Minibinder against a Ruminococcus acylphosphatase: interface mutations, round by round

The target is an acylphosphatase from Ruminococcus, one of a family of small enzymes that hydrolyse acylphosphates. The binder is an 88-residue helical minibinder.

Target sequence: MLTKRKTIRRAYRFYGRVQAVGFRWQARTAAQHYGATGWVRNEYDDSVSMEIQATADVIDEVIAAIRRGTYIRIDRMEVRELATDPEERGFRVRY
Starting binder sequence: SDAEKLQILKTQISQANKKIKYLSKLGELTKAEIALFTGIANAAAKWVKKTEASTKPVEIEEFLFLHDELKGVLSILNKKIAAVKARQ

The predicted pose of the binder on its target:
């Protein structure tokens, strides 16, 4: 029996050494490569927020690519499921 | 102005490329570090070249993003250079 792969949407908040270390660069580059949609933003408390929409395995690939960033250290992640936005296109950096 | 924004990026790209070359020749950068820094610098250079060839206004959000990313790159490179020079 084949398991359907469906598009999901997640919100992440990343804590650690995550700003000024190429996090947003890695996130956008990986998301664009794998075709995920969403956005990434630096927060004033030194964390990074991301919303990402794709299949679960694509989201896993994007997270893995971010973790491979040489200067990135993720100490904690908060994850929450969101409703999908089928009209969303692209992955961008927000301010 | 748009010309000033593009010049800021050109200066950052030039400084980054020089510092990458300096540290790389000394064996002070790993292959992963070189790929990261040159990836950012090259993408910024491509964007500047494309934007200079265009008649459109500079996209402010892309400028701010590349500017921030290059500042991060230069901050790391500068710390590494300072550490190398402290050992000399």
């Amino acid at each position: 029996m084949l398991t359907k792969r469906k598009t999901i949407r997640r919100a992440y908040r990343f804590y650690g050494r995550v700003q000024a270390v190429g996090f947003r660069w890695q996130a956008r580059t990986a998301a664009q490569h794998y075709g995920a949609t969403g956005w990434v933003r630096n927060e004033y408390d030194d964390s990074v927020s991301m919303e990402i929409q794709a299949t679960a395995d694509v989201i896993d690939e994007v997270i893995a690519a971010i973790r491979r960033g040489t200067y990135i250290r993720i100490d904690r992640m908060e994850v929450r499921e969101l409703a999908t936005d089928p009209e969303e296109r692209g992955f961008r950096v927000r301010y | 102005s748009d010309a000033e924004k593009l010049q800021i990026l050109k200066t950052q790209i030039s400084q980054a490329n020089k510092k990458i070359k300096y540290l790389s020749k000394l064996g002070e950068l790993t292959k992963a570090e070189i790929a990261l820094f040159t990836g950012i610098a090259n993408a910024a250079a491509k964007w500047v070249k494309k934007t200079e060839a265009s008649t459109k206004p500079v996209e402010i959000e892309e400028f701010l993003f590349l500017h921030d990313e290059l500042k991060g790159v230069l901050s790391i490179l500068n710390k590494k250079i300072a550490a190398v020079k402290a050992r000399q």

Structures and outcomes alike are computed estimates, and only experiments could confirm any effect on binding described here.

The binder meets the target through its second and third helices. On the target, the site combines a helix carrying Arg24, Trp25 and Arg28 with a loop holding Thr70 and Tyr71, the strand residue Val93, and Tyr95 near the end of the chain. It therefore offers both positive charge and exposed aromatic surface. In the starting model, binder helix 2 places Glu33, Leu36 and Phe37 against target Tyr71, with Glu33 also hydrogen-bonded to it, while Ile40 and Ala43 sit against target Trp25. Binder helix 3 contributes acids: Glu62 forms a salt bridge with target Arg28, and Asp68 and Glu69 form salt bridges with target Arg24. Among them lies Phe65, packed against Arg24, Trp25, Arg28 and Val93 of the target, its backbone hydrogen-bonded to Tyr95. Leu64 also touches Tyr95, and Ile76 and Lys80 reach Tyr71.

Each round tests one or two mutations in the incumbent, the best design so far. A variant predicted to be better becomes the new incumbent; otherwise the incumbent stays.

Round 1. Would the variant with phenylalanine 37 to valine (helix 2) and aspartate 68 to leucine (helix 3) bind the target better or worse than the incumbent, here the starting design? Result: Far worse, by prediction, so the starting design stays. Phe37 had packed against target Tyr71; Val37 makes no steady contact. Asp68 had a salt bridge with target Arg24; Leu68 rests on Tyr95 instead. Binder Glu69 also loses its packing on Trp25. A likely reason is that an aromatic contact and a charge pairing disappear together, though the round cannot say which loss matters more.

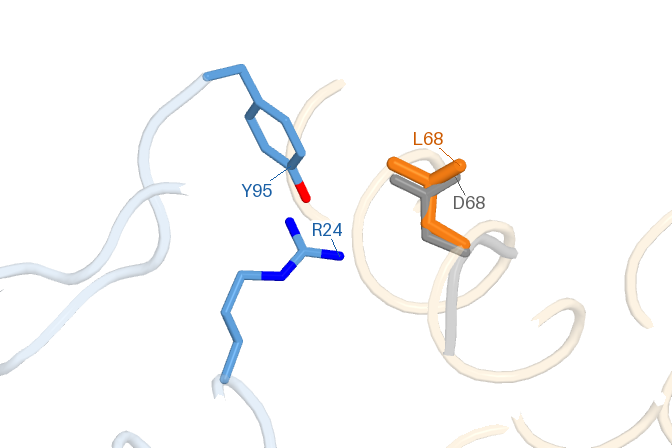
Close-up of aspartate 68 to leucine, with the old side chain in gray, the new one in orange, and target residues Arg24 and Tyr95 in blue. Each close-up shows one of several predicted models, with close polar atoms joined by dashes; the text counts only contacts that most of the models share.

Round 2. Can glycine 72 to aspartate, in helix 3, be regarded as beneficial for engagement of the target? Result: Yes, it is predicted to be beneficial, and the variant becomes the incumbent. Gly72, which has no side chain, made only slight contact with target Ala20, a loop residue. Asp72 packs against it. The gain may come simply from the added side chain filling space beside Ala20; the model shows no charge pairing for this aspartate.

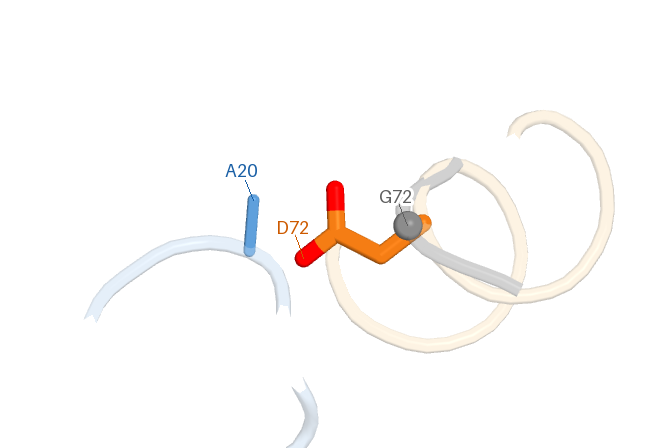
Close-up of glycine 72 to aspartate, with target residue Ala20.

Round 3. Does glycine 39 to glutamate, in helix 2, favour binding or disfavour it? Result: It is predicted to disfavour binding, and the incumbent with Asp72 stays. Gly39 lay close to target Trp25 with little real contact, whereas Glu39 both packs against that tryptophan and hydrogen-bonds to it. Elsewhere, binder Leu36 loses its packing on target Tyr71. The new contacts evidently do not pay for themselves in the prediction, and the loss at Leu36 may be part of the cost.

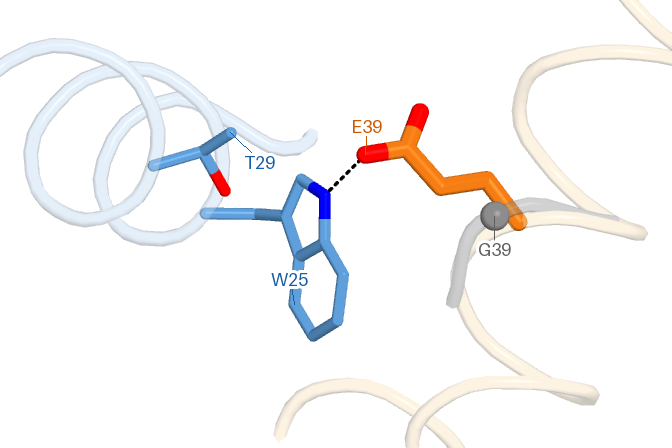
Close-up of glycine 39 to glutamate, with target residues Trp25 and Thr29.

Round 4. Label the phenylalanine 65 to tyrosine variant, changed in the middle of helix 3, as gain, loss or neutral with respect to binding. Result: Neutral, by prediction; the incumbent keeps Phe65. Phe65 packs against target Arg24, Trp25, Arg28 and Val93. Tyr65 keeps Arg28 and Val93 but no longer packs on Arg24 or Trp25. The backbone hydrogen bond to Tyr95 remains, and neighbouring Leu64 gains one of its own to the same residue. Tyrosine is also aromatic and close to phenylalanine in size, which may be why the swap is tolerated.

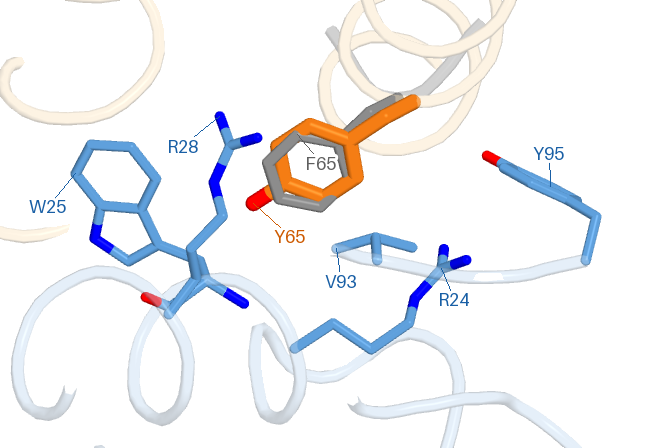
Close-up of phenylalanine 65 to tyrosine, with target residues Arg24, Trp25, Arg28, Val93 and Tyr95.

Round 5. Do leucine 64 to isoleucine and phenylalanine 65 to tryptophan, neighbours in helix 3, strengthen the binding of the binder to the target? Result: No, binding is predicted to become far weaker, and the incumbent stays. Ile64 still packs against target Tyr95 and adds a backbone hydrogen bond to it. Trp65 keeps Trp25, Arg28, Val93 and the backbone hydrogen bond to Tyr95, gains packing on Tyr95, and loses Arg24. These contacts do not account for so large a drop. Tryptophan's extra bulk is one possible cause, but the two mutations are not separated here.

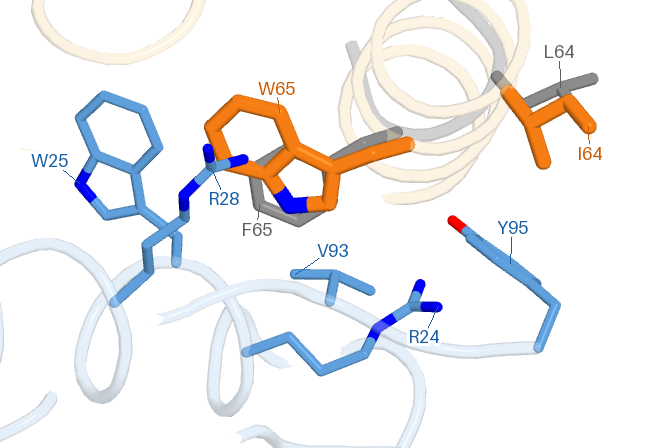
Close-up of phenylalanine 65 to tryptophan and leucine 64 to isoleucine, with target residues Arg24, Trp25, Arg28, Val93 and Tyr95.

Round 6. Answer with up, down or flat: how does the variant with glutamate 62 to aspartate and glutamate 69 to methionine, both in helix 3, affect binding? Result: Down, and by a large margin in the prediction; the incumbent stays. Asp62 keeps the salt bridge with target Arg28. Met69 still packs against Trp25 and now against Arg24, but the salt bridge that Glu69 made with Arg24 is gone. The clearest loss is that charge pairing, which an uncharged methionine cannot replace, although the shorter acid at 62 may contribute too.

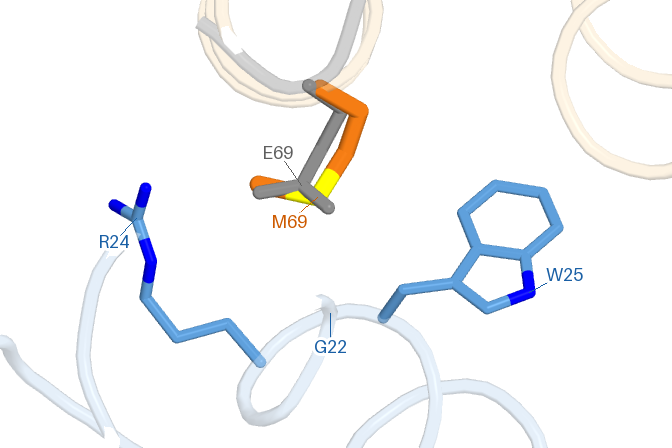
Close-up of glutamate 69 to methionine, with target residues Gly22, Arg24 and Trp25.

Round 7. Would the glutamate 62 to lysine variant, a charge reversal in helix 3, bind the target better or worse than the incumbent? Result: Far worse, by prediction, and the incumbent is unchanged. Glu62 forms a salt bridge with target Arg28. For Lys62 the model offers no placement reliable enough to read contacts from. The likely reason is charge: lysine and arginine are both positive, so an attraction would become a repulsion.

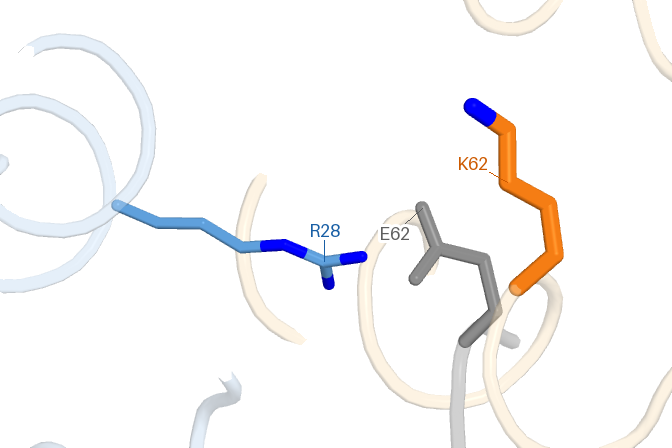
Close-up of glutamate 62 to lysine, with target residue Arg28.

Round 8. Can glutamate 33 to phenylalanine, in helix 2, be regarded as beneficial for engagement of the target? Result: No, it is predicted to be strongly detrimental; the incumbent keeps Glu33. Glu33 both packs against target Tyr71 and hydrogen-bonds to it. Phe33 retains the packing but loses the hydrogen bond, as a side chain of carbon and hydrogen must. Binder Phe37 also comes away from Tyr71, and Phe65 from Arg24. One more aromatic ring near Tyr71 seems not to compensate for the lost polar contact and these knock-on losses.

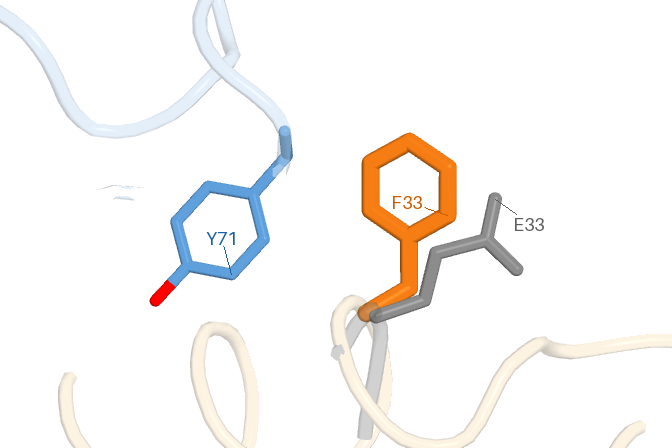
Close-up of glutamate 33 to phenylalanine, with the old binder laid onto the new pose and target residue Tyr71 shown.

Round 9. Do isoleucine 40 to tyrosine (helix 2) and isoleucine 76 to alanine (helix 3) favour binding or disfavour it? Result: They are predicted to disfavour it strongly, and the incumbent stays. Ile40 packs against target Trp25, and Ile76 against target Tyr71. Neither Tyr40 nor Ala76 can be placed with confidence, so no new contacts can be read. The size changes run in opposite directions, larger at 40 and smaller at 76, and either could disturb the packing; the pair does not show which does.

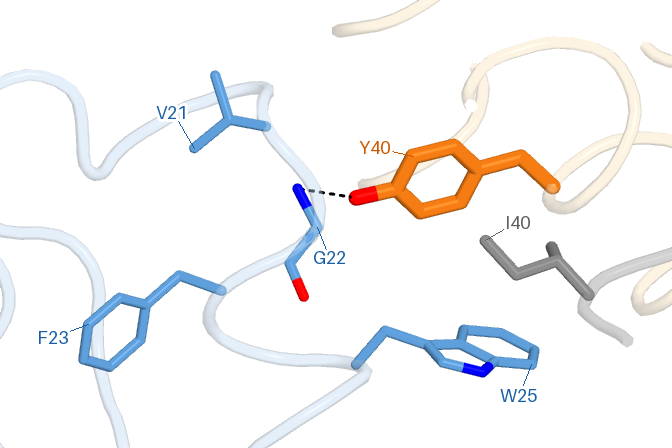
Close-up of isoleucine 40 to tyrosine, with target residues Val21, Gly22, Phe23 and Trp25.

Round 10. Label the leucine 64 to valine variant, in helix 3, as gain, loss or neutral with respect to binding. Result: Neutral, by prediction, so Leu64 stays in the incumbent. Leu64 and Val64 both pack against target Tyr95. Valine is smaller but equally greasy, and that contact may need little more. Since this position accepts a modest change, the heavy loss in round 5 may owe more to Trp65 than to Ile64, though isoleucine was never tried alone.

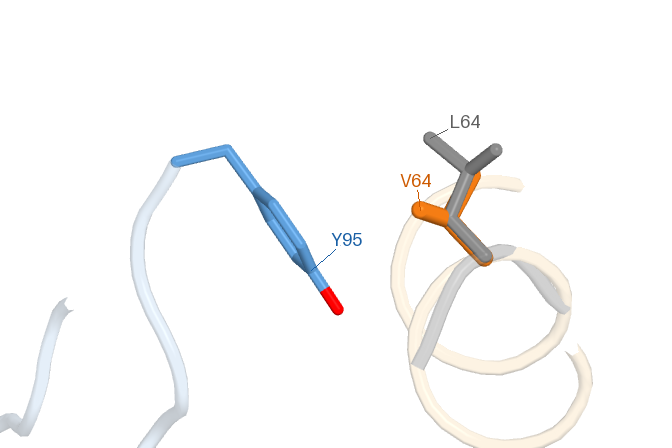
Close-up of leucine 64 to valine, with target residue Tyr95.

Round 11. Do alanine 32 to lysine and alanine 43 to tyrosine, both in helix 2, strengthen the binding of the binder to the target? Result: Yes, binding is predicted to improve, and the double variant becomes the incumbent. Ala32 had only a marginal contact with target Thr70; the Lys32 side chain hydrogen-bonds to the backbone of target Arg68. Ala43 already packed against Trp25; Tyr43 keeps that packing and adds a hydrogen bond to Arg28. Both small side chains give way to longer ones with polar groups, which plausibly explains the gain, but the credit cannot be divided between them.

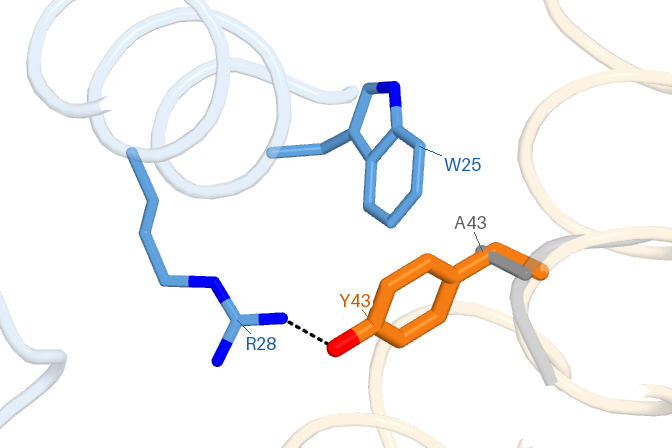
Close-up of alanine 43 to tyrosine, with target residues Trp25 and Arg28.

Round 12. Answer with up, down or flat: how does the tyrosine 43 to isoleucine variant affect binding? Result: Down, far down in the prediction, and the incumbent keeps Tyr43. Ile43 still packs against target Trp25, but the hydrogen bond to Arg28 is lost. The probable reason is that isoleucine has no polar group to offer the arginine. This places tyrosine well above isoleucine here, without measuring tyrosine against the original alanine.

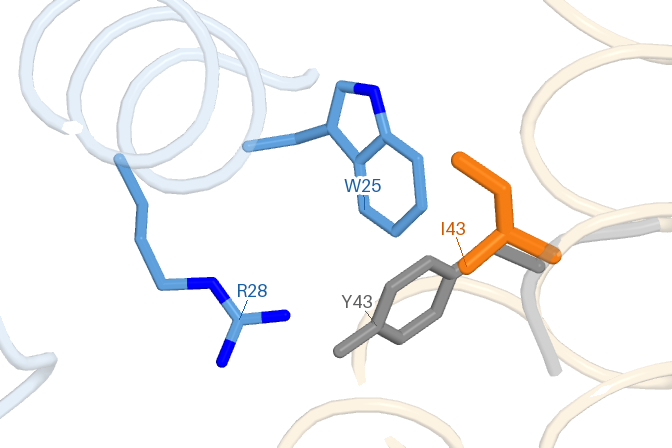
Close-up of tyrosine 43 to isoleucine, with target residues Trp25 and Arg28.

Round 13. Would the variant with aspartate 68 to glutamine and glutamate 69 to valine, adjacent in helix 3, bind the target better or worse than the incumbent? Result: Far worse, by prediction; the incumbent stays. In the incumbent, Asp68 and Glu69 each form a salt bridge with target Arg24. Gln68 makes only a glancing contact with that arginine, and Val69 only a glancing one with Val21. Two negative charges facing Arg24 have gone at once, the likeliest cause of the loss, with no way to apportion it.

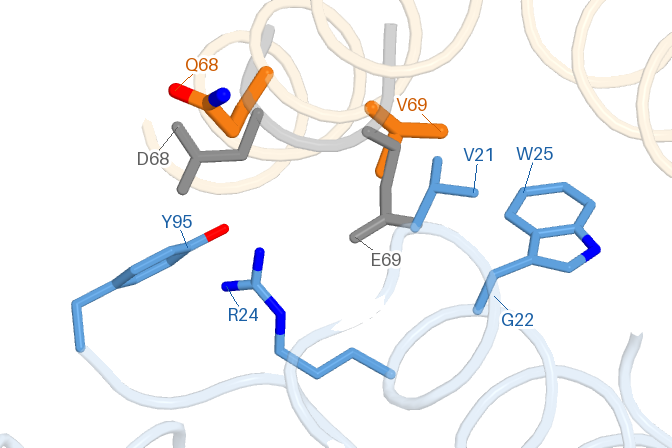
Close-up of glutamate 69 to valine and aspartate 68 to glutamine, with target residues Val21, Gly22, Arg24, Trp25 and Tyr95.

Round 14. Can isoleucine 60 to glutamate, in helix 3, be regarded as beneficial for engagement of the target? Result: No, it is predicted to be inconsequential, and the incumbent keeps Ile60. Neither Ile60 nor Glu60 has a steady contact with the target. Even a change from greasy to charged would be expected to matter little to binding at a position that does not touch the partner.

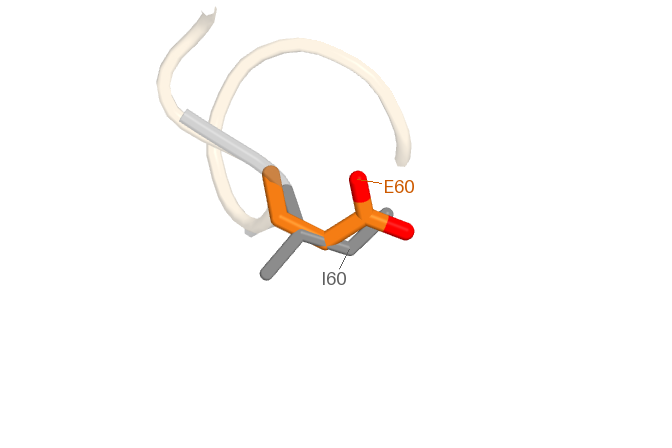
Close-up of isoleucine 60 to glutamate, where no target residue is close enough to be drawn.

Round 15. Does phenylalanine 65 to lysine, in helix 3, favour binding or disfavour it? Result: It is predicted to disfavour binding strongly, and the incumbent stays. Phe65 packs against target Arg24, Trp25, Arg28 and Val93, with its backbone hydrogen-bonded to Tyr95. Lys65 has no reliably modelled position. Lysine replaces an aromatic ring with a positive charge in a spot flanked by two arginines, which probably accounts for the loss.

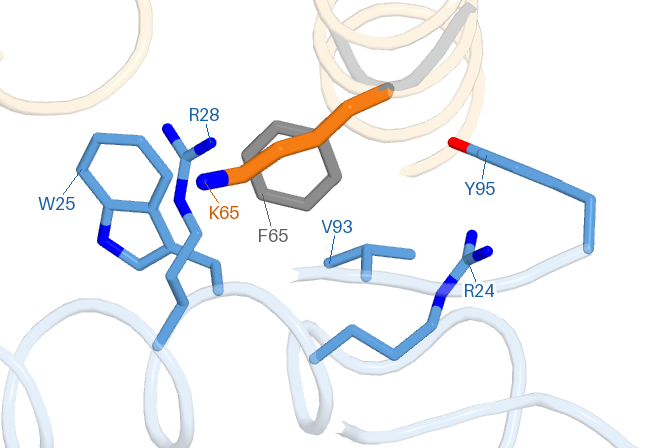
Close-up of phenylalanine 65 to lysine, with the variant laid onto the earlier design's pose and target residues Arg24, Trp25, Arg28, Val93 and Tyr95 shown.

Round 16. Label the leucine 36 to phenylalanine variant, in helix 2, as gain, loss or neutral with respect to binding. Result: Gain, by prediction, and the variant becomes the incumbent. Leu36 packs against target Tyr71. Phe36 keeps that contact and extends to Gly22, in a target loop. The larger, aromatic side chain probably helps by covering more of the surface.

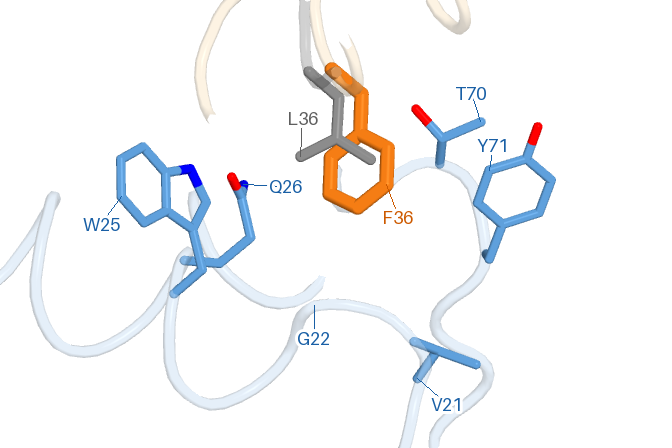
Close-up of leucine 36 to phenylalanine, with target residues Val21, Gly22, Trp25, Gln26, Thr70 and Tyr71.

Round 17. Does isoleucine 76 to valine, in helix 3, strengthen the binding of the binder to the target? Result: No, binding is predicted to get weaker, and the incumbent keeps Ile76. Both side chains pack against target Tyr71, so the list of contacts does not change. Valine is smaller by one carbon, and slightly thinner packing is a reasonable guess at the cause.

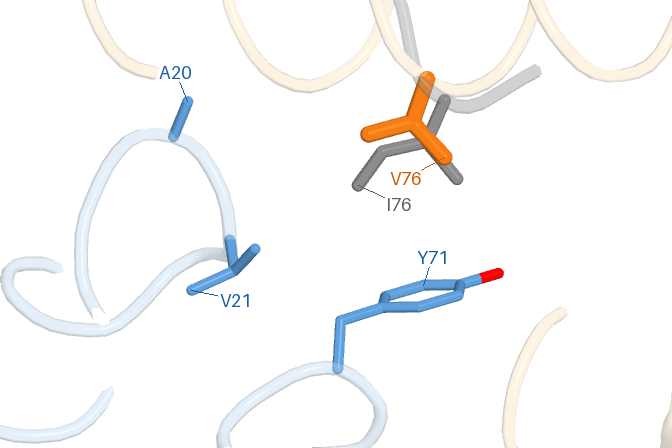
Close-up of isoleucine 76 to valine, with target residues Ala20, Val21 and Tyr71.

The overall best is therefore the incumbent from round 16, carrying Lys32, Phe36, Tyr43 and Asp72. It is predicted to bind far better than the starting design.

Final binder sequence: SDAEKLQILKTQISQANKKIKYLSKLGELTKKEIAFFTGIANYAAKWVKKTEASTKPVEIEEFLFLHDELKDVLSILNKKIAAVKARQ

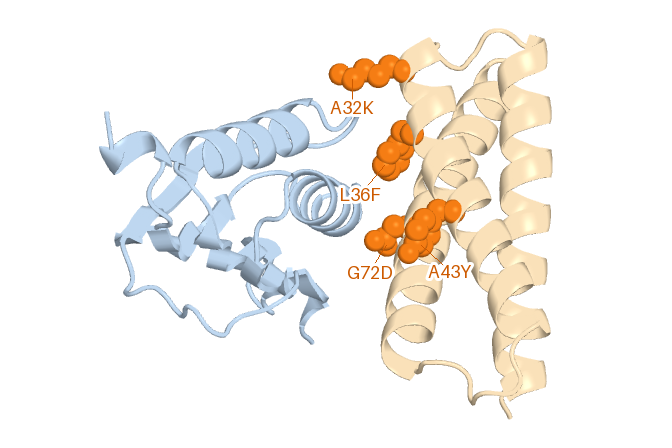
The whole final complex, with the target in pale blue, the binder in pale orange, and the side chains that differ from the start as orange spheres.

What does this target want from a binder? The predictions favor acids facing its arginines. Glu62 pairs with Arg28, and reversing its charge is heavily penalised. Asp68 and Glu69 pair with Arg24; every variant that removed either charge fell far behind, though always alongside a second mutation. In the final model Glu61 also pairs with Arg92, a contact no round tested.

Position 65 calls for an aromatic side chain of moderate size: phenylalanine and tyrosine score alike, lysine fails, and tryptophan is suspect, having been tried only with a neighbouring change. Around Tyr71, the predictions favor phenylalanine at 36, isoleucine over valine at 76, and glutamate over phenylalanine at 33. Phe37 probably belongs with them, though it was tested only in a pair. Against Trp25 and Arg28, tyrosine at 43 is preferred to isoleucine, since it can both pack and hydrogen-bond. Ile40 is best left alone, on the weaker evidence of another pair. Asp72 is a useful small addition beside Ala20, and Lys32 may help by reaching the backbone of Arg68.

What to avoid is positive charge near Arg24 and Arg28, greasy replacements for side chains that pair with a charge or hydrogen-bond, and a glutamate at 39, where new contacts came with a worse prediction. Position 64 tolerates valine, and position 60, away from the target, has little influence on binding.